Side-chain replacements in an antibody Fv against a polymer-forming cytoskeletal protein

The target was a polymer-forming cytoskeletal protein from candidate division MSBL1.

Target sequence: MGSEENKTVEYSGDVSGDYSGDFEVTVDFEKGRVEGTFRGGGFGIDVTGSVSDKGIKAEGSVMGQTVKISGKVSEDRSSIEGKWEVPRFGSGEWKGTKSQ

Starting Fv, numbered sequentially along each chain: VH: EVQLVESGAEVKKPGASVKVSCKASGYSLRGFLLHWVRQAPGQRLEWMGWILPRPDLTKYSQKFQDRVTITRDTSASTAYMELSSLRSEDTAIYYCARLKQPKRRSGRRRYSNYLDYWGQGTLVTVSS VL: QSALTQPASVSGSPGQSITISCTGTSSDKRINDGVSWFQQHPGKAPKLMLYDVSIRPSGVSSRFSGSKSGNTASLTISGLQAEDEADYYCSSSAKDAVMVFGGGTKLTVL

Here is the predicted structure of the unmutated complex.
Amino acid sequence: MGSEENKTVEYSGDVSGDYSGDFEVTVDFEKGRVEGTFRGGGFGIDVTGSVSDKGIKAEGSVMGQTVKISGKVSEDRSSIEGKWEVPRFGSGEWKGTKSQ
Amino acid sequence: EVQLVESGAEVKKPGASVKVSCKASGYSLRGFLLHWVRQAPGQRLEWMGWILPRPDLTKYSQKFQDRVTITRDTSASTAYMELSSLRSEDTAIYYCARLKQPKRRSGRRRYSNYLDYWGQGTLVTVSS
Amino acid sequence: QSALTQPASVSGSPGQSITISCTGTSSDKRINDGVSWFQQHPGKAPKLMLYDVSIRPSGVSSRFSGSKSGNTASLTISGLQAEDEADYYCSSSAKDAVMVFGGGTKLTVL
Repeated sequence: MGSEENKTVEYSGDVSGDYSGDFEVTVDFEKGRVEGTFRGGGFGIDVTGSVSDKGIKAEGSVMGQTVKISGKVSEDRSSIEGKWEVPRFGSGEWKGTKSQ
Repeated sequence: EVQLVESGAEVKKPGASVKVSCKASGYSLRGFLLHWVRQAPGQRLEWMGWILPRPDLTKYSQKFQDRVTITRDTSASTAYMELSSLRSEDTAIYYCARLKQPKRRSGRRRYSNYLDYWGQGTLVTVSS
Repeated sequence: QSALTQPASVSGSPGQSITISCTGTSSDKRINDGVSWFQQHPGKAPKLMLYDVSIRPSGVSSRFSGSKSGNTASLTISGLQAEDEADYYCSSSAKDAVMVFGGGTKLTVL
């Protein structure tokens, strides 16, 4: 049981919708930051963004298109879920649980 | 089961065009990059380009970009590669191959070459 | 020109182990985590033997293993069998999913 879990939490899970894949994100609740990688369609896309009481917002790019990630963290921080969209490529959902 | 079935062998004259089809079954064509790779007799594998059927995005090798067009018909679950202005050097077997989304890994990896299924190959012979 | 260099040929006897190398050029360092290896028997389409350097797809014998050190990836085949006689290609990916293949290595089992 790690002593650092309450400040920074790693999540992983599935990406679904117009493309299928997976993701990993690290959420730093103390600094309000999110970073990670979303994978689908043969691409891996690095994303960065923020977390607050209003949820998660993060962005990245693929082939010159902005990838928009939005979501929320459960009250106990055990799970994370949301939506992804990329103009022209499609949209979908993502959800997962703590990796560690 | 995933299958990629290509169209039959073709004989063409220099200056003509050829269009090779690749019919996919056992998966949704829209969700995967499909690569085209050729191999001249006794030569190495040579990448020509790929298509991502949604949003109908393509990328071509610099060597072929002026002569190759890759398209798809998603209702027929089929991709096509057309090569124009054929020369004798274009005599080769032409393959389509599916890029599978790689499994989850720690760390970051942006691109994959996990070509798990290949068509049987289409021989194109260019002769006068 | 190819950014990936392989030996033109290698040979071994049944039961031996052999290693095939795949080296990126110093000006094109494309050996990355996405290295794959393909086996091709005469008249057949290539078959994926390893991806992501060392991961075997379902149905590929554990006699095939892979590694990477610096700018060189390696395919090792242990317990050589006559059916292993084939051409072997490495490949790597670059930006925008562009693919590069090595020149291929003919494996002869003597």

All structures and effects described here were predicted by a structural model, and none was verified by experiment.

The first mutant combined heavy-chain Leu57Arg and Arg110His, and its modelled interaction was much weaker than that of its parent, the starting Fv. In the parent, Leu57 in CDR-H2 lay against target Met63 and Phe89, while Arg110 in CDR-H3 formed a salt bridge with target Asp46 and a backbone-to-backbone hydrogen bond with target Gly44. The mutant could not be placed reliably on the target. Either a charge beside hydrophobic residues or the loss of the salt bridge could have been responsible.

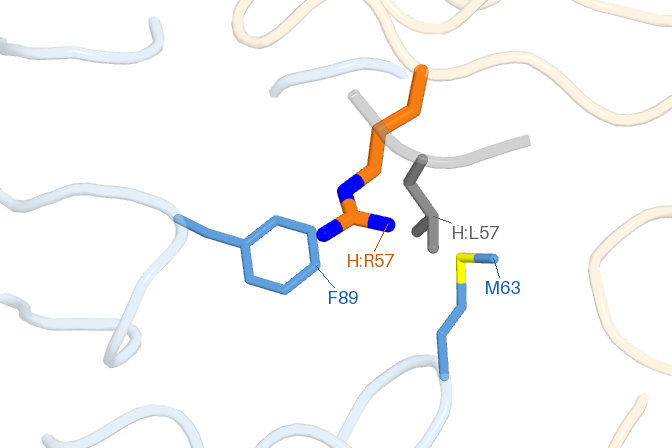
Heavy-chain Leu57Arg beside target Met63 and Phe89, with the old side chain in gray, the new one in orange and target residues in blue. These views use one predicted model apiece and draw its polar contacts as dashes; the text counts only contacts that most of the models share.

Heavy-chain Tyr111Trp, in CDR-H3, had a negative predicted effect. Both aromatic side chains rested against target Phe43, and the mutant even gained a salt bridge between heavy-chain Lys103 and target Asp14. The contacts therefore did not explain the decline, and tyrosine was retained.

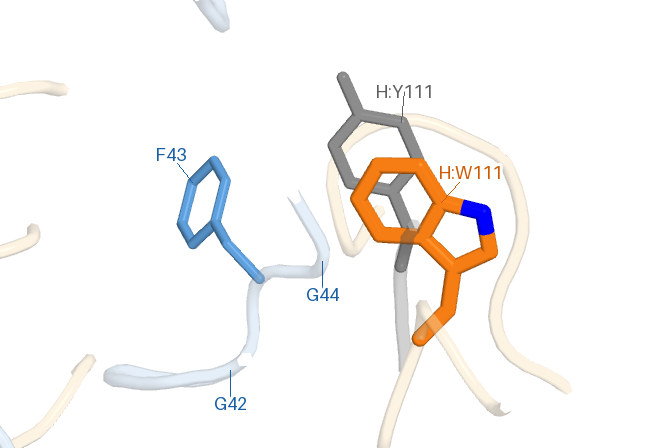
Heavy-chain Tyr111Trp with target Gly42, Phe43 and Gly44.

With heavy-chain Leu33Asp, in CDR-H1, the modelled interaction became far weaker. Leucine had made a nonpolar contact with target Phe43, whereas the mutant had no dependable position on the target. A carboxylate is costly to remove from water, and it was probably a poor partner for the phenyl ring.

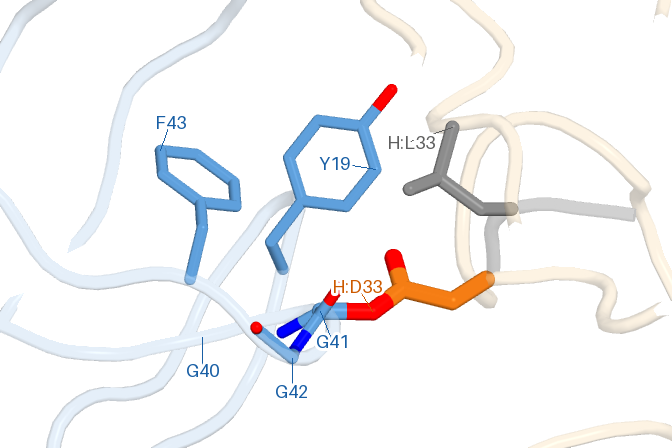
Heavy-chain Leu33Asp with target Tyr19 and the segment from Gly40 to Phe43.

Pairing heavy-chain Pro55Gln with Leu99Thr weakened the modelled interaction. Pro55 in CDR-H2 had sat against target Arg88 and Phe89, while Leu99 in CDR-H3 only grazed target Gly42. The arrangement of the mutant complex was uncertain. Losing the rigid proline ring may have loosened CDR-H2, but its contribution could not be separated from that of the other replacement.

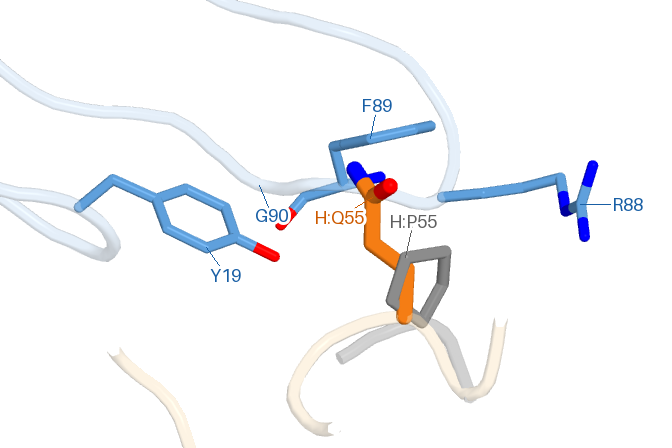
Heavy-chain Pro55Gln, superimposed on the parent complex, with target Tyr19, Arg88 and Phe89.

The predicted effect of light-chain Asp96Ser, in CDR-L3, was negative. Aspartate had lain against target Met63, and no trustworthy contacts could be assigned to serine. The smaller, neutral side chain may have offered less surface or changed the shape of the loop, although the cause remained unclear.

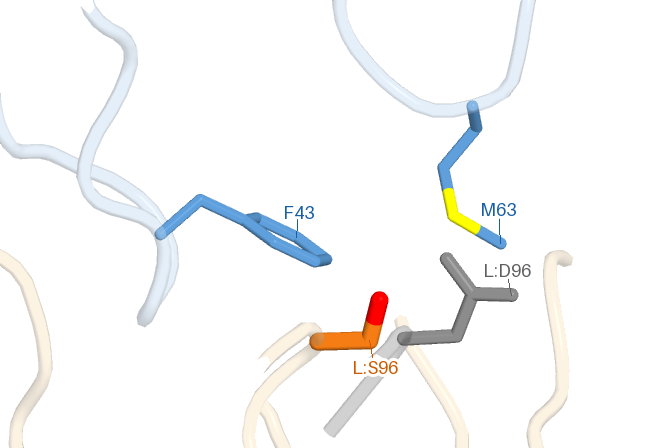
Light-chain Asp96Ser near target Phe43 and Met63.

Heavy-chain Arg30His left the modelled interaction essentially unchanged. Both residues merely brushed target Tyr19, which suggested that this CDR-H1 side chain contributed little. The starting Fv remained the parent.

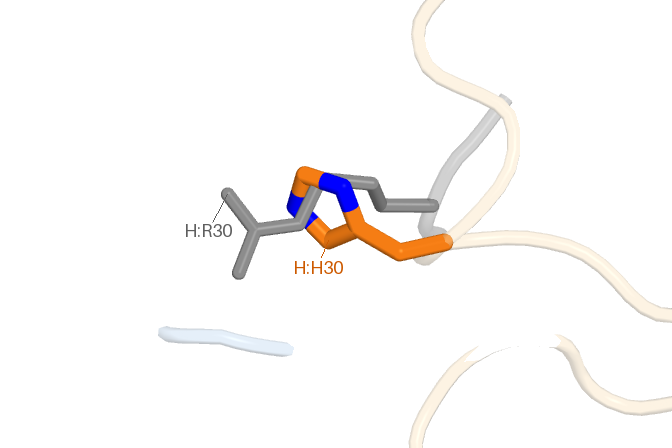
Heavy-chain Arg30His, with no target residue near enough to be drawn.

A mutant carrying heavy-chain Gly31Leu and Gln101Ala gave a weaker modelled interaction. Gly31 in CDR-H1 had been in marginal contact with target Tyr19. Gln101 in CDR-H3 had been more closely engaged, lying against target Gly40 and hydrogen bonding to the backbone of target Gly42. No reliable complex emerged for the mutant. Alanine cannot make a side-chain hydrogen bond, which offered one explanation, but crowding by the new leucine was also possible.

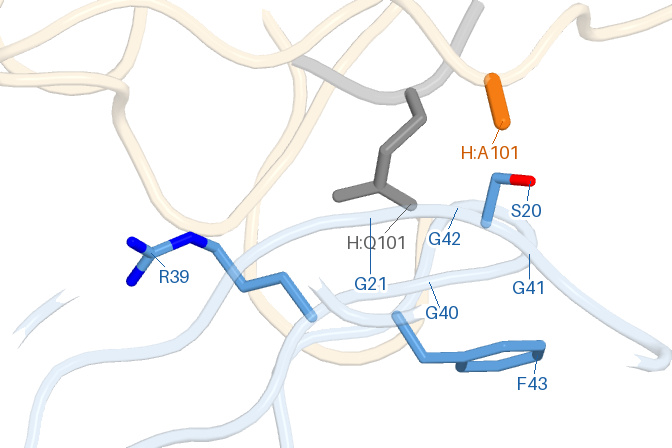
Heavy-chain Gln101Ala with target Ser20, Gly21 and the segment from Arg39 to Phe43.

With light-chain Ala97Asn, in CDR-L3, the modelled interaction became stronger. Alanine had made no consistent contact, whereas asparagine formed a hydrogen bond to the backbone of target Gly42. Glycine leaves its main chain unusually accessible, so a small amide was plausibly well suited to this loop of the target. This mutant became the parent.

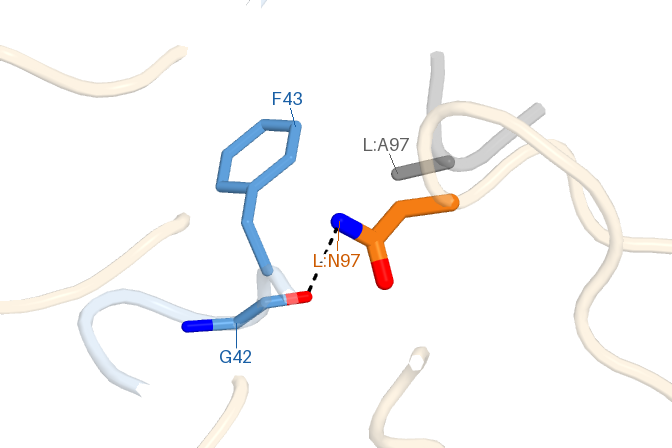
Light-chain Ala97Asn beside target Gly42 and Phe43.

Together, heavy-chain Arg104Asn and Gly107Leu, both in CDR-H3, had a roughly neutral predicted effect. Arg104 had rested against target Asp22 and hydrogen bonded to it through its own backbone, but asparagine hardly reached that residue. The backbone of Gly107 had bonded to target Arg39, while leucine found no lasting partner. The contacts did not reveal why these losses were tolerated, and neither replacement was kept.

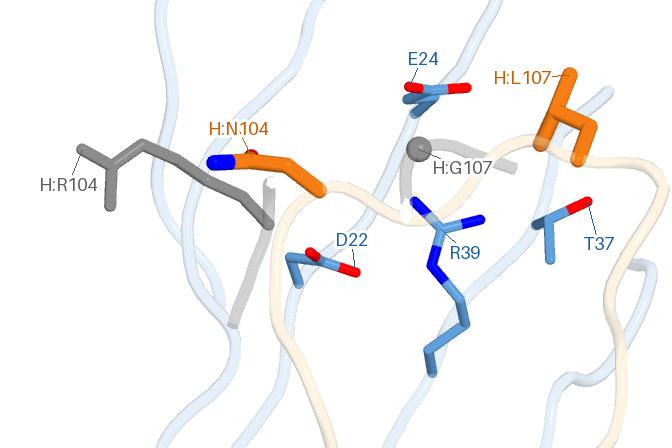
Heavy-chain Arg104Asn and Gly107Leu with target Asp22, Glu24, Thr37 and Arg39.

Heavy-chain Leu33Ile strengthened the modelled interaction. Like leucine, isoleucine lay against target Phe43, and the differences appeared elsewhere. Heavy-chain Gln101 gained hydrogen bonds to the backbone of target Gly40 and Phe43 and settled against target Gly42. Meanwhile, heavy-chain Arg110 lost its backbone bond with target Gly44, and light-chain Asp96 lost its contact with target Met63. Isoleucine branches closer to the main chain than leucine does, and this change of shape may have improved the fit around the target's glycines while preserving the hydrophobic character that aspartate had lacked. The replacement was carried forward alongside light-chain Ala97Asn.

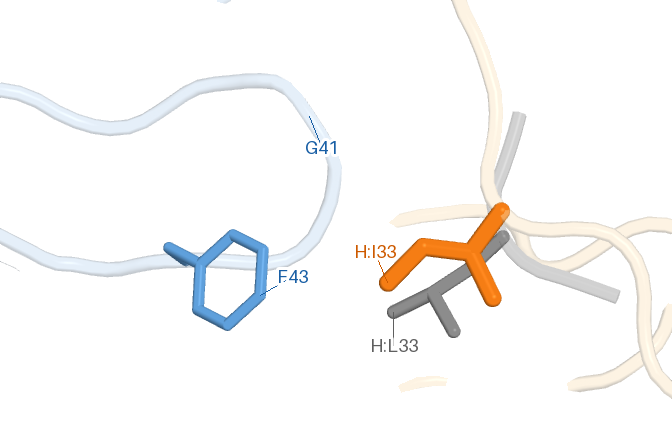
Heavy-chain Leu33Ile beside target Gly41 and Phe43.

Combining heavy-chain Ile33Val with light-chain Ala97Asn's further replacement, Asn97Tyr, had a strongly negative predicted effect. In the parent, these positions had supplied the contact with target Phe43 and a hydrogen bond to the backbone of target Gly42, respectively. The mutant could not be positioned with any certainty. Valine may have been too short, or tyrosine too bulky to stand in for the amide, but neither was tested alone.

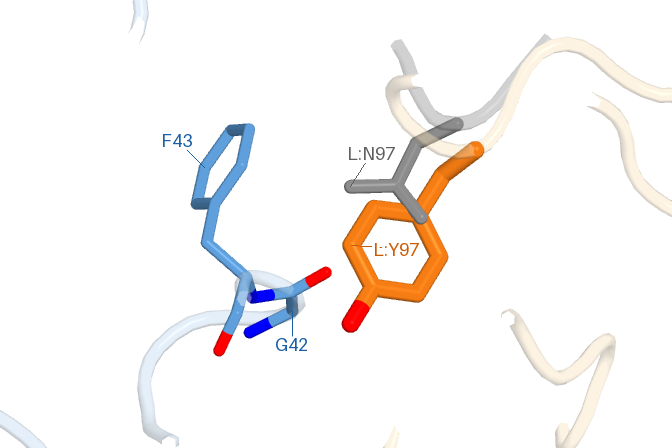
Light-chain Asn97Tyr, superimposed on the parent complex, with target Gly42 and Phe43.

Heavy-chain Leu57Val made no appreciable difference to the modelled interaction. In the current parent, Leu57 had no persistent contact with the target. Valine reached target Phe89, but heavy-chain Arg54 lost both its packing against that residue and its hydrogen bond to the Phe89 backbone. The gain and the losses may have cancelled, and leucine stayed.

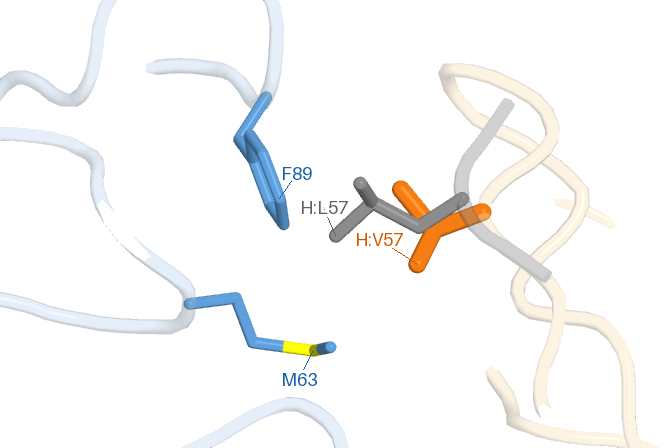
Heavy-chain Leu57Val near target Met63 and Phe89.

For heavy-chain Leu29Phe and Gly31Lys, made together in CDR-H1, the predicted effect was positive. Neither residue at position 29 engaged the target consistently. At position 31, glycine had only skimmed target Asp18, Tyr19 and Gly41, whereas lysine lay along Asp18 and Tyr19 and hydrogen bonded to target Ser20 and the backbone of target Gly17. Nearby, heavy-chain Arg54 now packed against target Asp18 instead of Phe89. A long side chain with a charged tip seemed well matched to this polar, acidic loop, although an indirect contribution from phenylalanine could not be excluded. Both replacements entered the parent.

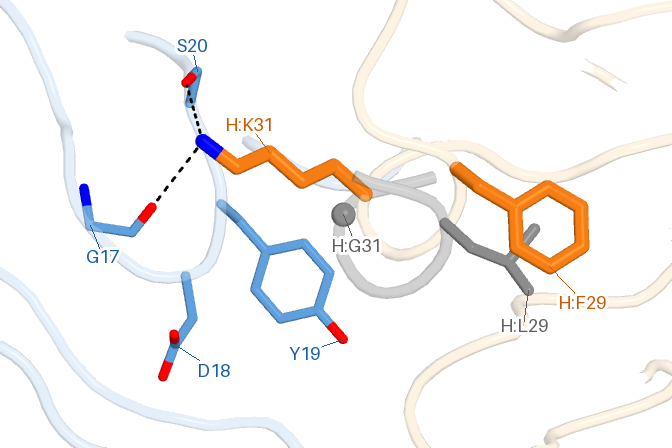
Heavy-chain Gly31Lys and Leu29Phe with target Gly17, Asp18, Tyr19 and Ser20.

Heavy-chain Arg54Gln, in CDR-H2, made the modelled interaction weaker. The hydrogen bond from this position's backbone to target Tyr19 survived, but the salt bridge and packing with target Asp18 disappeared. Glutamine bonded to the backbone of target Arg88, where arginine had bonded to that of Phe89. A neutral amide apparently could not make up for the lost charge pair, so arginine was retained.

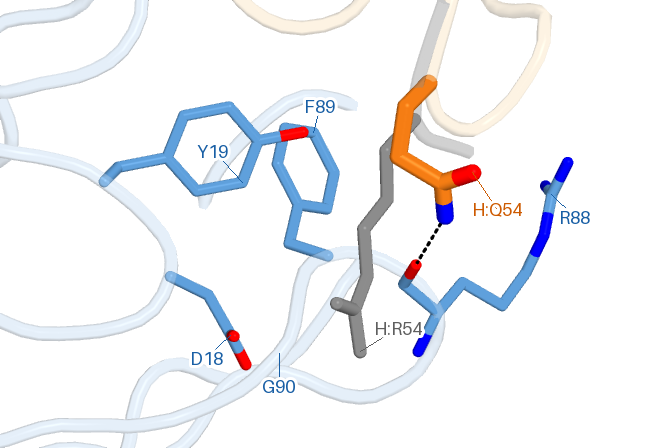
Heavy-chain Arg54Gln among target Asp18, Tyr19, Arg88 and Phe89.

Heavy-chain Leu99Tyr with Gly107Lys, both in CDR-H3, had a large negative predicted effect. Tyrosine pressed against target Gly42, which leucine had scarcely reached, and lysine exchanged glycine's faint contact with target Glu24 for a salt bridge with target Glu10. However, heavy-chain Gln101 lost its bond to the backbone of target Gly40 and its packing against Gly42, and heavy-chain Arg54 lost its bond to the backbone of target Phe89. The new contacts may have displaced more valuable ones, though neither replacement could be singled out. The parent was kept.

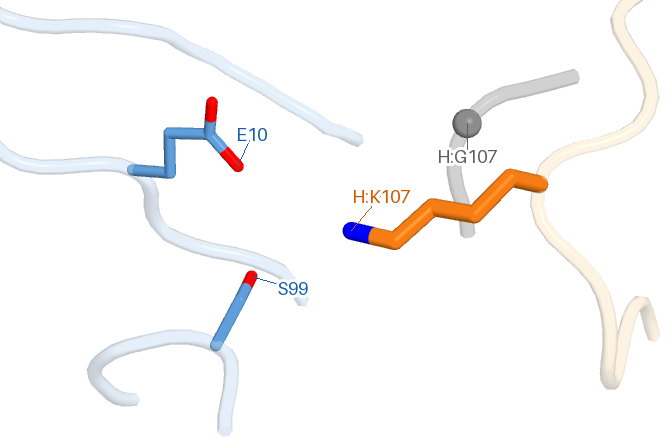
Heavy-chain Gly107Lys with target Glu10 and Ser99.

The best design overall thus carried heavy-chain Leu29Phe, Gly31Lys and Leu33Ile, together with light-chain Ala97Asn. Its modelled interaction was much stronger than that of the starting Fv, and its interface was predicted with confidence.

Final Fv: VH: EVQLVESGAEVKKPGASVKVSCKASGYSFRKFILHWVRQAPGQRLEWMGWILPRPDLTKYSQKFQDRVTITRDTSASTAYMELSSLRSEDTAIYYCARLKQPKRRSGRRRYSNYLDYWGQGTLVTVSS VL: QSALTQPASVSGSPGQSITISCTGTSSDKRINDGVSWFQQHPGKAPKLMLYDVSIRPSGVSSRFSGSKSGNTASLTISGLQAEDEADYYCSSSAKDNVMVFGGGTKLTVL

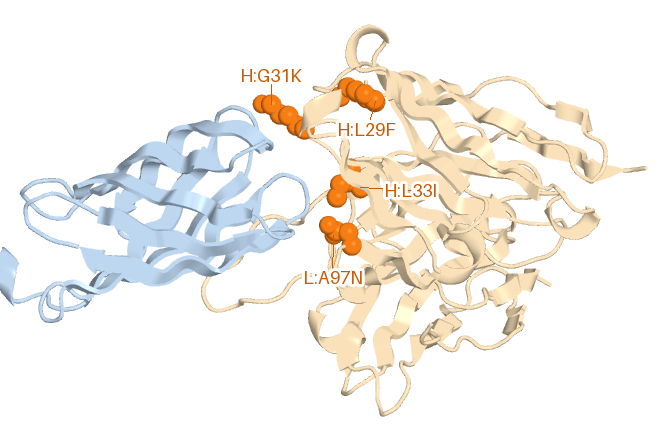
The whole final complex, with the target in pale blue, the Fv in pale orange and the side chains that differ from the start as orange spheres.

Taken together, the predictions favored a binder that offered amide side chains to the target backbone between Gly40 and Phe43, as heavy-chain Gln101 and Asn113 and light-chain Asn97 did. They also favored nonpolar cover for target Tyr19, Phe43, Met63 and Phe89, supplied by heavy-chain Ile33, Trp50, Leu52, Pro55 and Leu57. Isoleucine was preferred to leucine at position 33, while valine served about as well as leucine at 57. The target loop from Gly17 to Ser20 was best met by long, positively charged side chains, namely heavy-chain Arg54 and Lys31, the latter tested only with Phe29. Heavy-chain Arg104 engaged target Ser12, Asp22 and Glu24 in the final complex, although an earlier double mutant had tolerated its loss.

The predictions disfavored aspartate at heavy-chain position 33, glutamine at 54 and tryptophan at 111, as well as serine at light-chain position 96. With less certainty, because the evidence came from paired replacements, they also argued against a charge at heavy-chain position 57, the removal of heavy-chain Pro55 or Gln101, and bulky aromatic rings beside target Gly42.